# A nanobody against a bacterial lipocalin-like protein

The surface this nanobody covered was a patchwork of loops and strands, with exposed backbone, an aromatic cluster and several acidic side chains. It belonged to a bacterial lipocalin-like domain-containing protein. All structures and binding outcomes described here were computed predictions, not laboratory measurements.

Target sequence: MTNPLDGKYRITSTTSYQGPIEKRSDGETEIRDGKTSRIDDAKCKWTSTFEILNDNEVKMTSVADPTNSAIDFLLTAPDGTPTREVTTYVANLKLSRKGDDKIQMSGQIHYGSDVVFLTMRKIGP

Starting nanobody: QVQLVESGGGLVQAGGSLRLSCAASGADLSDILVTWFRQAPGKEREFVAAVTRDDDRTTYLPSVKGRFTISRDNAKNTVYLQMSSLKPEDTAVYYCGGVEYVYRPIGFRPDYWGQGTQVTVSS

Predicted structure:
Amino acid sequence: MTNPLDGKYRITSTTSYQGPIEKRSDGETEIRDGKTSRIDDAKCKWTSTFEILNDNEVKMTSVADPTNSAIDFLLTAPDGTPTREVTTYVANLKLSRKGDDKIQMSGQIHYGSDVVFLTMRKIGP
Amino acid sequence: QVQLVESGGGLVQAGGSLRLSCAASGADLSDILVTWFRQAPGKEREFVAAVTRDDDRTTYLPSVKGRFTISRDNAKNTVYLQMSSLKPEDTAVYYCGGVEYVYRPIGFRPDYWGQGTQVTVSS
């Protein structure tokens, strides 16, 4: 299955300000067949799917599976509860697209009282 | 620097009760998430309970739900674990672990650990 969003992306994320320090991070990922998959440093498996809703919106559904993660690894669920269970996060991302090469998606992931601001910018096929 | 100190462990007969305390210093409980873990000899450490700072939401290991209660007292800078209906399989060293809220990512591991307190449940 081929998805118009497929490609290599730079991800920039910033947590919401909750104190005197603001944190920003950068990374790279690939969307293939409308999906990303990665295993983080704690061995939690993250899979995301991307569905174009219209010219300006993409629904991102991210599933975190901590089954094989470090035994002291916890997720913050969308309602703010710490958990060891498989957890799903849904975000509607603003889509800015000009052809196949100029694609940017941005939005927010909420978890409890915290927010991650996310931007994904396509950097290659 | 944040310090966590557990206390209240001991020897108790099956069906008995104990209250564990996790006293924090170097940070206010309003700034950290405190969790309880336990480790039985020869086994890996396992999550037991957590309480949020904001709205007192709690989470429990399924095998202790209904028997254990986690709570916090911000004035005393202490988190408690009330253990009731104790079973021999609850025998373990109990640790409290802490995470600062200022940088909490969606997925996290405790940044700080106490030295632990022994709970022994005899049959």

Residues are numbered sequentially along each chain, without an antibody numbering scheme.

At the start, the binder's third complementarity-determining region (CDR3) formed backbone hydrogen bonds with target L74 and T76. It also rested against the aromatic cluster of target W46, Y89 and Y111, and paired arginines with target D72 and D114. CDR2 covered target D79 and P82, while framework aromatics leaned on target D72 and L74. Each mutant was built from, and compared with, the incumbent, meaning the best design so far.

## CDR2 and the CDR3 loop

The R57H mutant was predicted to bind the target about as well as the starting design. In CDR2, binder R57 had made a salt bridge with target D79 and a hydrogen bond to its backbone, whereas histidine only rested against it. Binder T59 also lost contact with target P82, and binder R104 lost its salt bridge to target D114. These interactions apparently contributed little on balance, as can happen when water competes for charged groups. The starting design stayed.

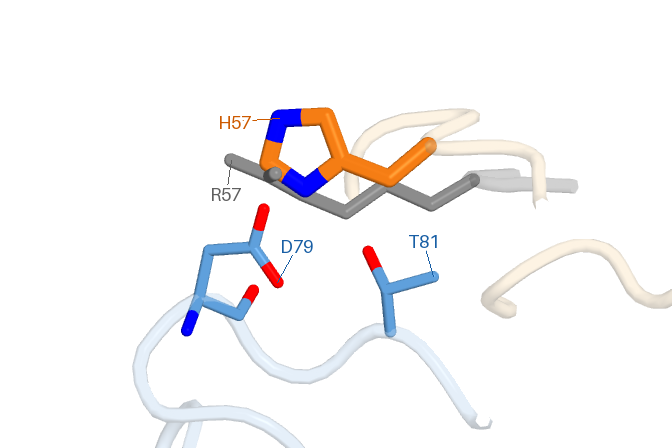
R57H is shown near target D79 and T81, with the old side chain gray, the new one orange and target residues blue. In every panel, a dashed line is a polar contact in that particular model; some don't hold up in repeat predictions, and the text doesn't count them.

For the mutant combining R57F in CDR2 with G107R and R109P in CDR3, predicted binding was far worse. Binder G107 had only grazed target F73, L74 and L75, while binder R57 and R109 had formed salt bridges with target D79 and D72, respectively. Neither phenylalanine nor proline could supply such a bridge, but the mutant could not be placed reliably on the target, and no single mutation could be blamed. All were dropped.

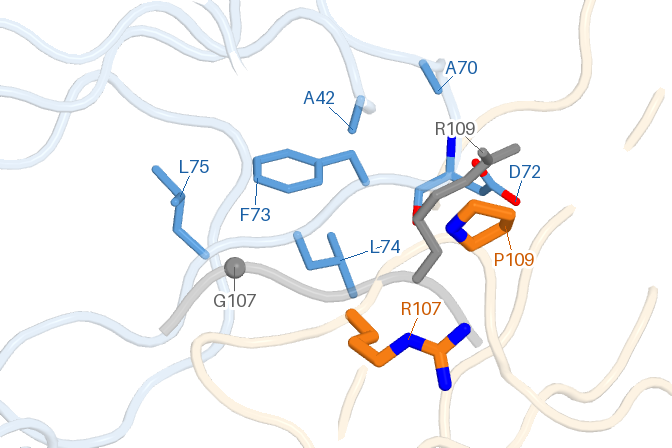
G107R and R109P are overlaid on the incumbent's pose, near target A42, A70, D72, F73, L74 and L75.

With T59L, the binder was predicted to hold the target far less firmly. Binder T59, in CDR2, had lain against target P82, and the mutant gave no dependable structure to compare. Perhaps the site had too little room for leucine, or favored threonine's hydroxyl group. Threonine was retained.

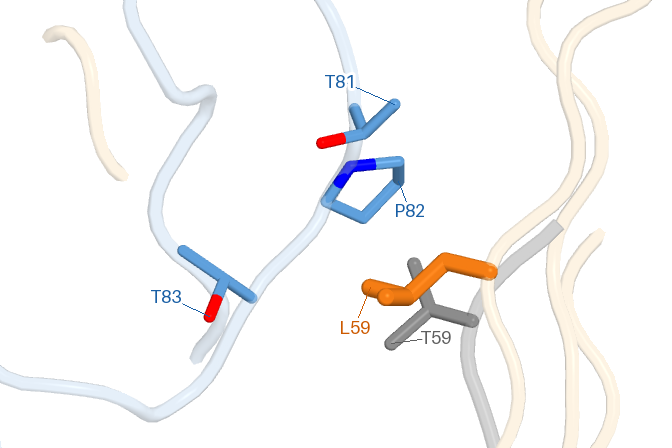
T59L is shown beside target T81, P82 and T83.

The mutant carrying T59I, Y101D and G107P also bound far worse in the prediction. It altered the same CDR2 threonine along with two CDR3 residues that had scarcely met the target: Y101, near target Q18, and G107. Proline might have distorted the loop beside its backbone hydrogen bonds, but the binding geometry was uncertain and the effects could not be separated. The starting design remained the incumbent.

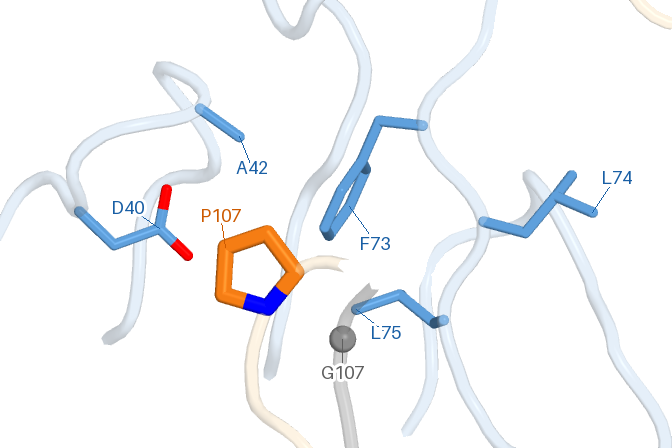
G107P is shown with target D40, A42, F73, L74 and L75.

## CDR3 along the target's exposed backbone

For the Y103R mutant, the interface was predicted to bind better. Binder Y103, in CDR3, had rested on target I21, whereas arginine merely brushed target Y17. Elsewhere, binder T52 gained contact with target T81, and binder R104 lost its salt bridge to target D114. These contacts did not readily explain the gain. Y103R was carried forward.

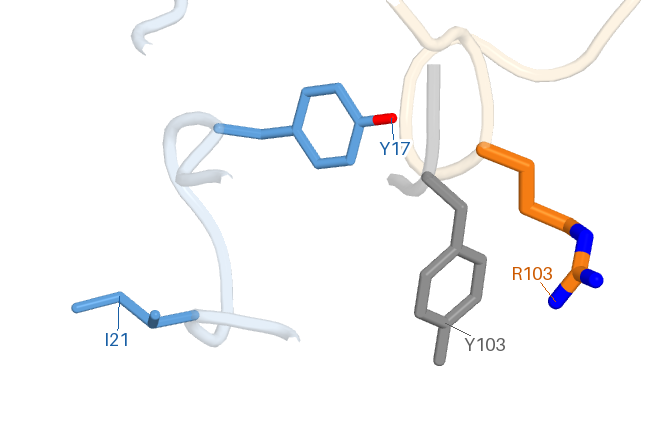
Y103R is shown near target Y17 and I21.

With F108V, the binder was expected to hold the target less firmly. This CDR3 position kept its backbone hydrogen bond with target L74, but valine lost the ring's packing against that leucine. Binder R104 and P105 also lost their contacts with target T76, and CDR2 contacts shifted. Valine was probably too short to fill the space and steady the neighboring loop, and it was not kept.

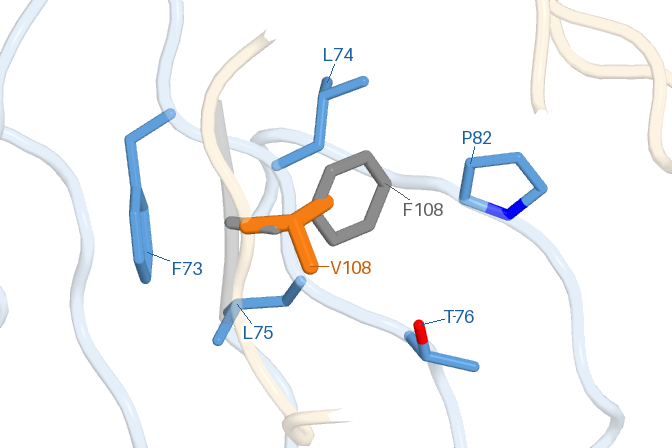
F108V is shown with target F73, L74, L75, T76 and P82.

The G107F mutant was predicted to bind better. Glycine had offered almost no contact at this CDR3 position, but phenylalanine nestled among target A42, C44, P66, S69, F73, L74 and L75. Burying a ring in that largely nonpolar hollow plausibly supplied the gain. In the binder's framework, E46 picked up target I71 while W113 let go of target D72. G107F joined Y103R in the incumbent.

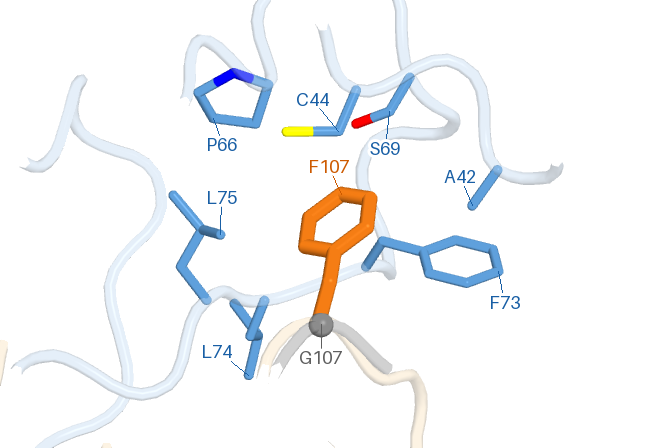
G107F is shown among target A42, C44, P66, S69, F73, L74 and L75.

## The middle of CDR3 and the aromatic cluster

For the I106R mutant, modelled binding was worse. Binder I106 had lain against target W46, Y89 and Y111. Arginine kept the backbone hydrogen bond with target T76, still touched target W46 and Y111, and added a hydrogen bond to the latter. However, it lost target Y89 and brought its positive charge close to target R38. In this version of the loop, those costs seemed to outweigh the new bond, and isoleucine stayed.

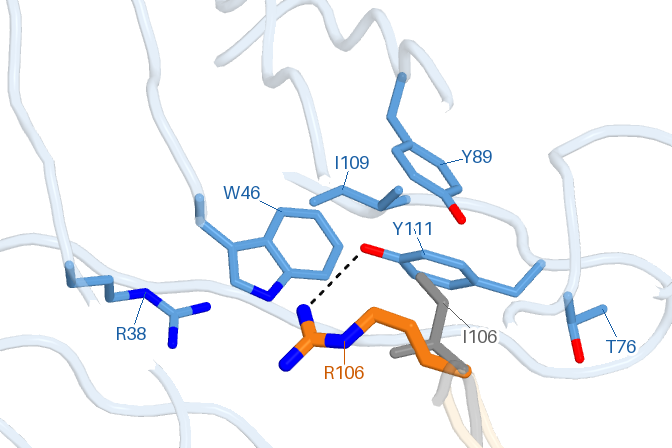
I106R is shown with target R38, W46, T76, Y89 and Y111.

With F108V, now tested alongside F107, the binder was predicted to hold the target far less firmly. Binder F108 had been touching both target L74 and P82, and the mutant had no trustworthy placement. A ring at the neighboring position apparently could not stand in for this one. The incumbent was unchanged.

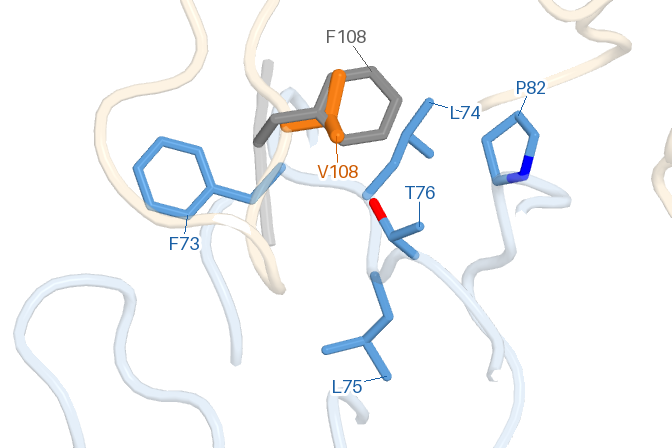
F108V is shown beside target F73, L74, L75, T76 and P82.

The I106H mutant was computed to bind far worse and was discarded. Its position on the target was too uncertain to show what became of isoleucine's contacts. One possibility is that a rigid, polar ring fitted the aromatic cluster less well than an aliphatic chain did.

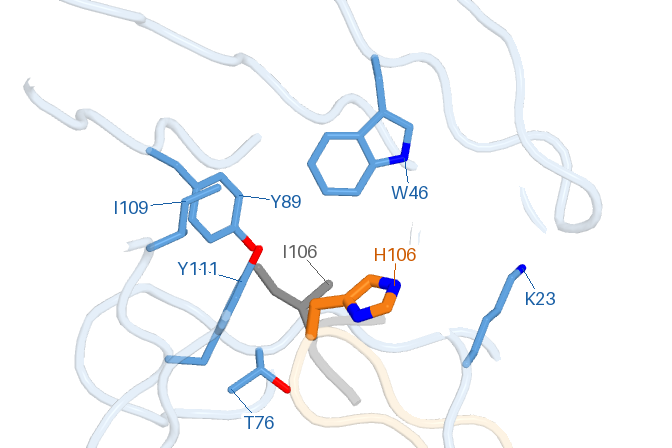
I106H is shown with target K23, W46, T76, Y89 and Y111.

For the P105G mutant, the interface was predicted to bind better. Both proline and glycine made a hydrogen bond from the binder's backbone to target T76, so the contacts offered no explanation. Glycine's greater backbone freedom may have let CDR3 settle with less strain. The incumbent now carried Y103R, P105G and G107F.

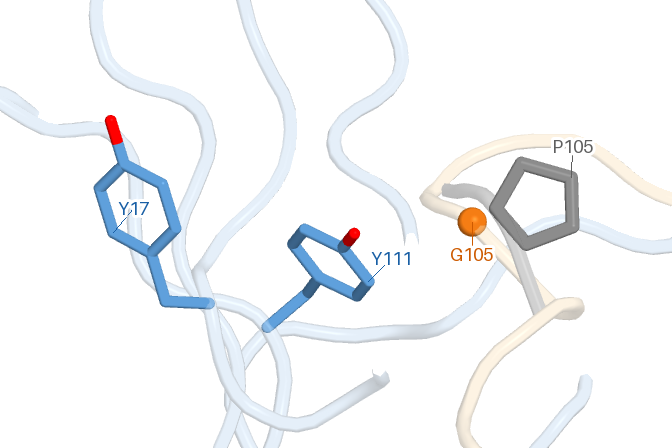
P105G is shown near target Y17 and Y111.

## CDR3, its flanks and the CDR2 face

With R109F, the binder was expected to hold the target less firmly. Binder R109, in CDR3, had touched target D72 and F73 and formed a salt bridge with the aspartate. Phenylalanine kept the packing but lost the bridge. It also reached target A42, while binder F107 lost target A42, C44 and P66, which suggested that the rings competed for space. Binder F47 gained contact with target R84, apparently without making up the difference. Arginine was retained.

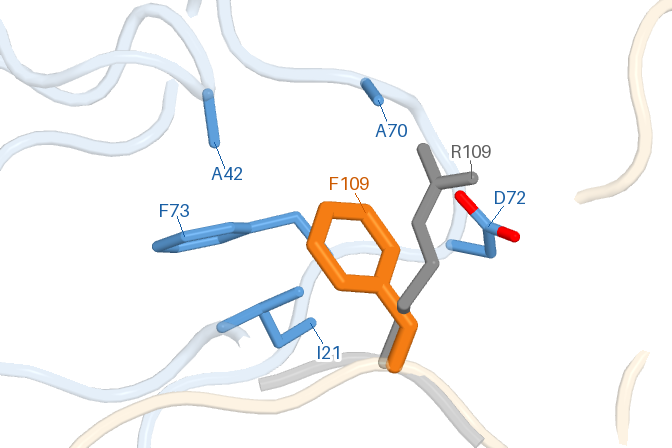
R109F is shown with target I21, A42, A70, D72 and F73.

The mutant combining A50M, G105M and F108V was predicted to bind far worse, and no reliable complex emerged. Methionines replaced small binder residues at A50, against target P82 in CDR2, and at G105, bonded to target T76. Crowding was possible, but F108V had already done harm alone, so neither methionine could be judged separately. None was kept.

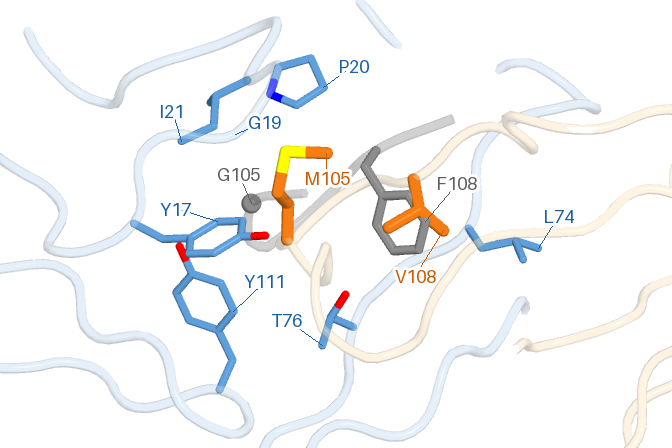
F108V and G105M are shown with target Y17, G19, P20, I21, L74, T76 and Y111.

For the mutant carrying I106R, F107G and D111E, all in CDR3, predicted binding was better. Binder R106 again lost target Y89 and sat near target R38, but it now lay against target K23 and hydrogen-bonded to its backbone, while retaining target W46, T76 and Y111. Restoring binder G107 gave up the ring's packing, and binder position 111 made no lasting contact as either aspartate or glutamate. Binder D54 gained hydrogen bonds to target S113, binder R109 regained target A70, and binder R57 lost target T81.

Since I106R alone had weakened predicted binding, its surroundings probably mattered. Glycines on both sides might have helped arginine reach a new partner, although no mutation here could be credited alone. All three passed into the incumbent.

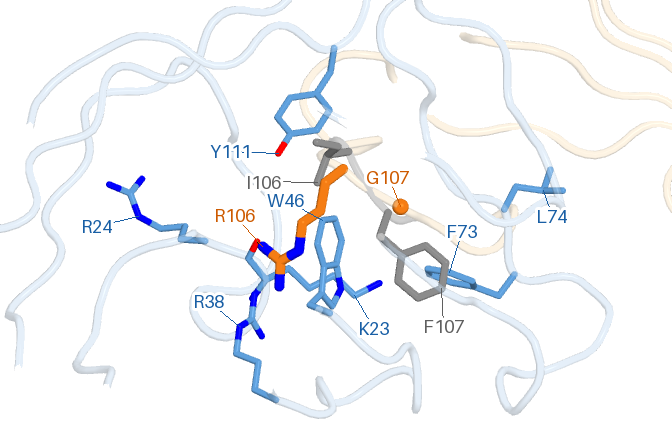
I106R and F107G are shown with target K23, R38, W46, F73, L74 and Y111.

With A50Q, the binder was predicted to hold the target far less firmly. Glutamine still touched target P82, but elsewhere in CDR2, binder D54 lost its hydrogen bond to the backbone of target S113 and binder R57 lost target D79. Binder E44, in the framework, gained target I71. The longer, polar side chain may have pushed CDR2 out of a close fit. Alanine stayed.

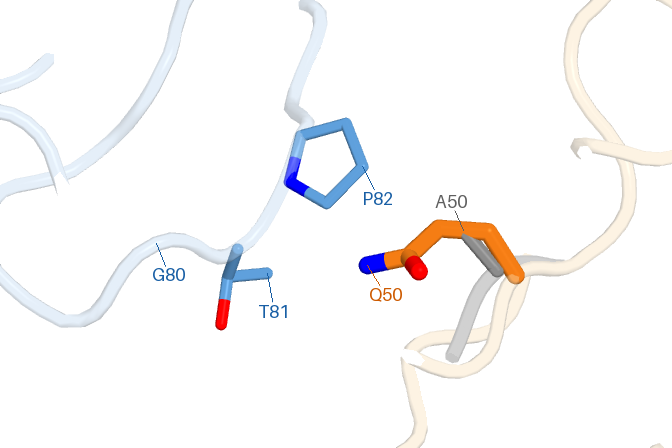
A50Q is shown beside target G80, T81 and P82.

The mutant with T35V in CDR1 and R106D and F108Y in CDR3 was computed to bind far worse. Binder V35 made fuller contact with target L74 than threonine had. Binder D106 kept target W46, T76 and Y111 and removed the like-charge pairing with target R38, but lost target K23. Binder Y108 kept target L74 but lost target P82, and binder R104 slipped off target T76. Aspartate's short reach or tyrosine's added hydroxyl could have been responsible, and the mutant could not distinguish them. It was set aside.

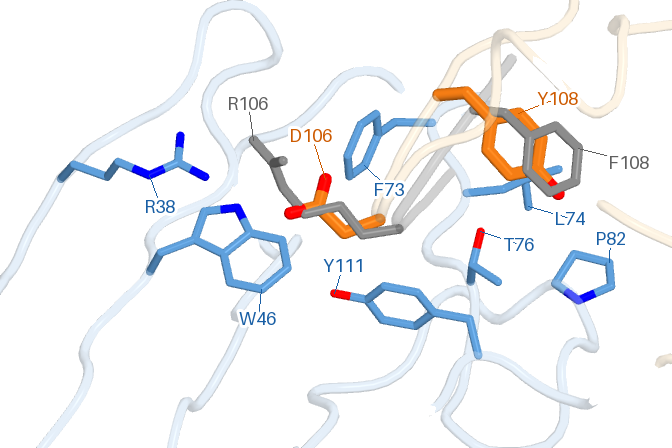
R106D and F108Y are shown with target R38, W46, L74, T76, P82 and Y111.

## The whole interface

The best design carried Y103R, P105G, I106R and D111E, with position 107 back at its original glycine. It was predicted to bind far better than the starting nanobody, and its interface was modelled with confidence.

Final nanobody: QVQLVESGGGLVQAGGSLRLSCAASGADLSDILVTWFRQAPGKEREFVAAVTRDDDRTTYLPSVKGRFTISRDNAKNTVYLQMSSLKPEDTAVYYCGGVEYVRRGRGFRPEYWGQGTQVTVSS

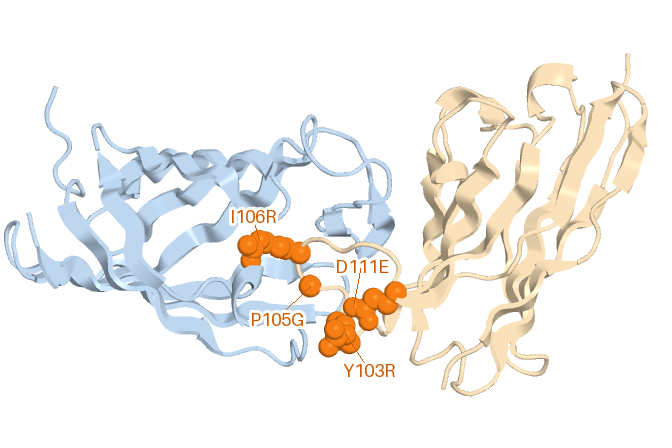
The final complex is shown with the target pale blue, the binder pale orange and the side chains that differ from the start as orange spheres.

The predictions favored a CDR3 whose backbone paired with target L74 and T76, supported by phenylalanine at binder position 108 against target L74 and P82, and by arginine at binder position 109 against target D72. They also preferred arginine to tyrosine at binder position 103 and glycine to proline at 105, for reasons the contacts left open.

Binder positions 106 and 107 seemed best chosen together. Isoleucine on the aromatic cluster worked with phenylalanine in the nonpolar hollow, while the best design paired an arginine reaching target K23 with glycine, alongside D111E. Opposite target P82, the predictions favored the compact binder residues A50 and T59, whereas the salt bridge from binder R57 appeared dispensable.

On the same predicted evidence, the binder changes to avoid were larger side chains at 50 or 59, histidine at 106, valine in place of the ring at 108, and phenylalanine in place of the charge at 109.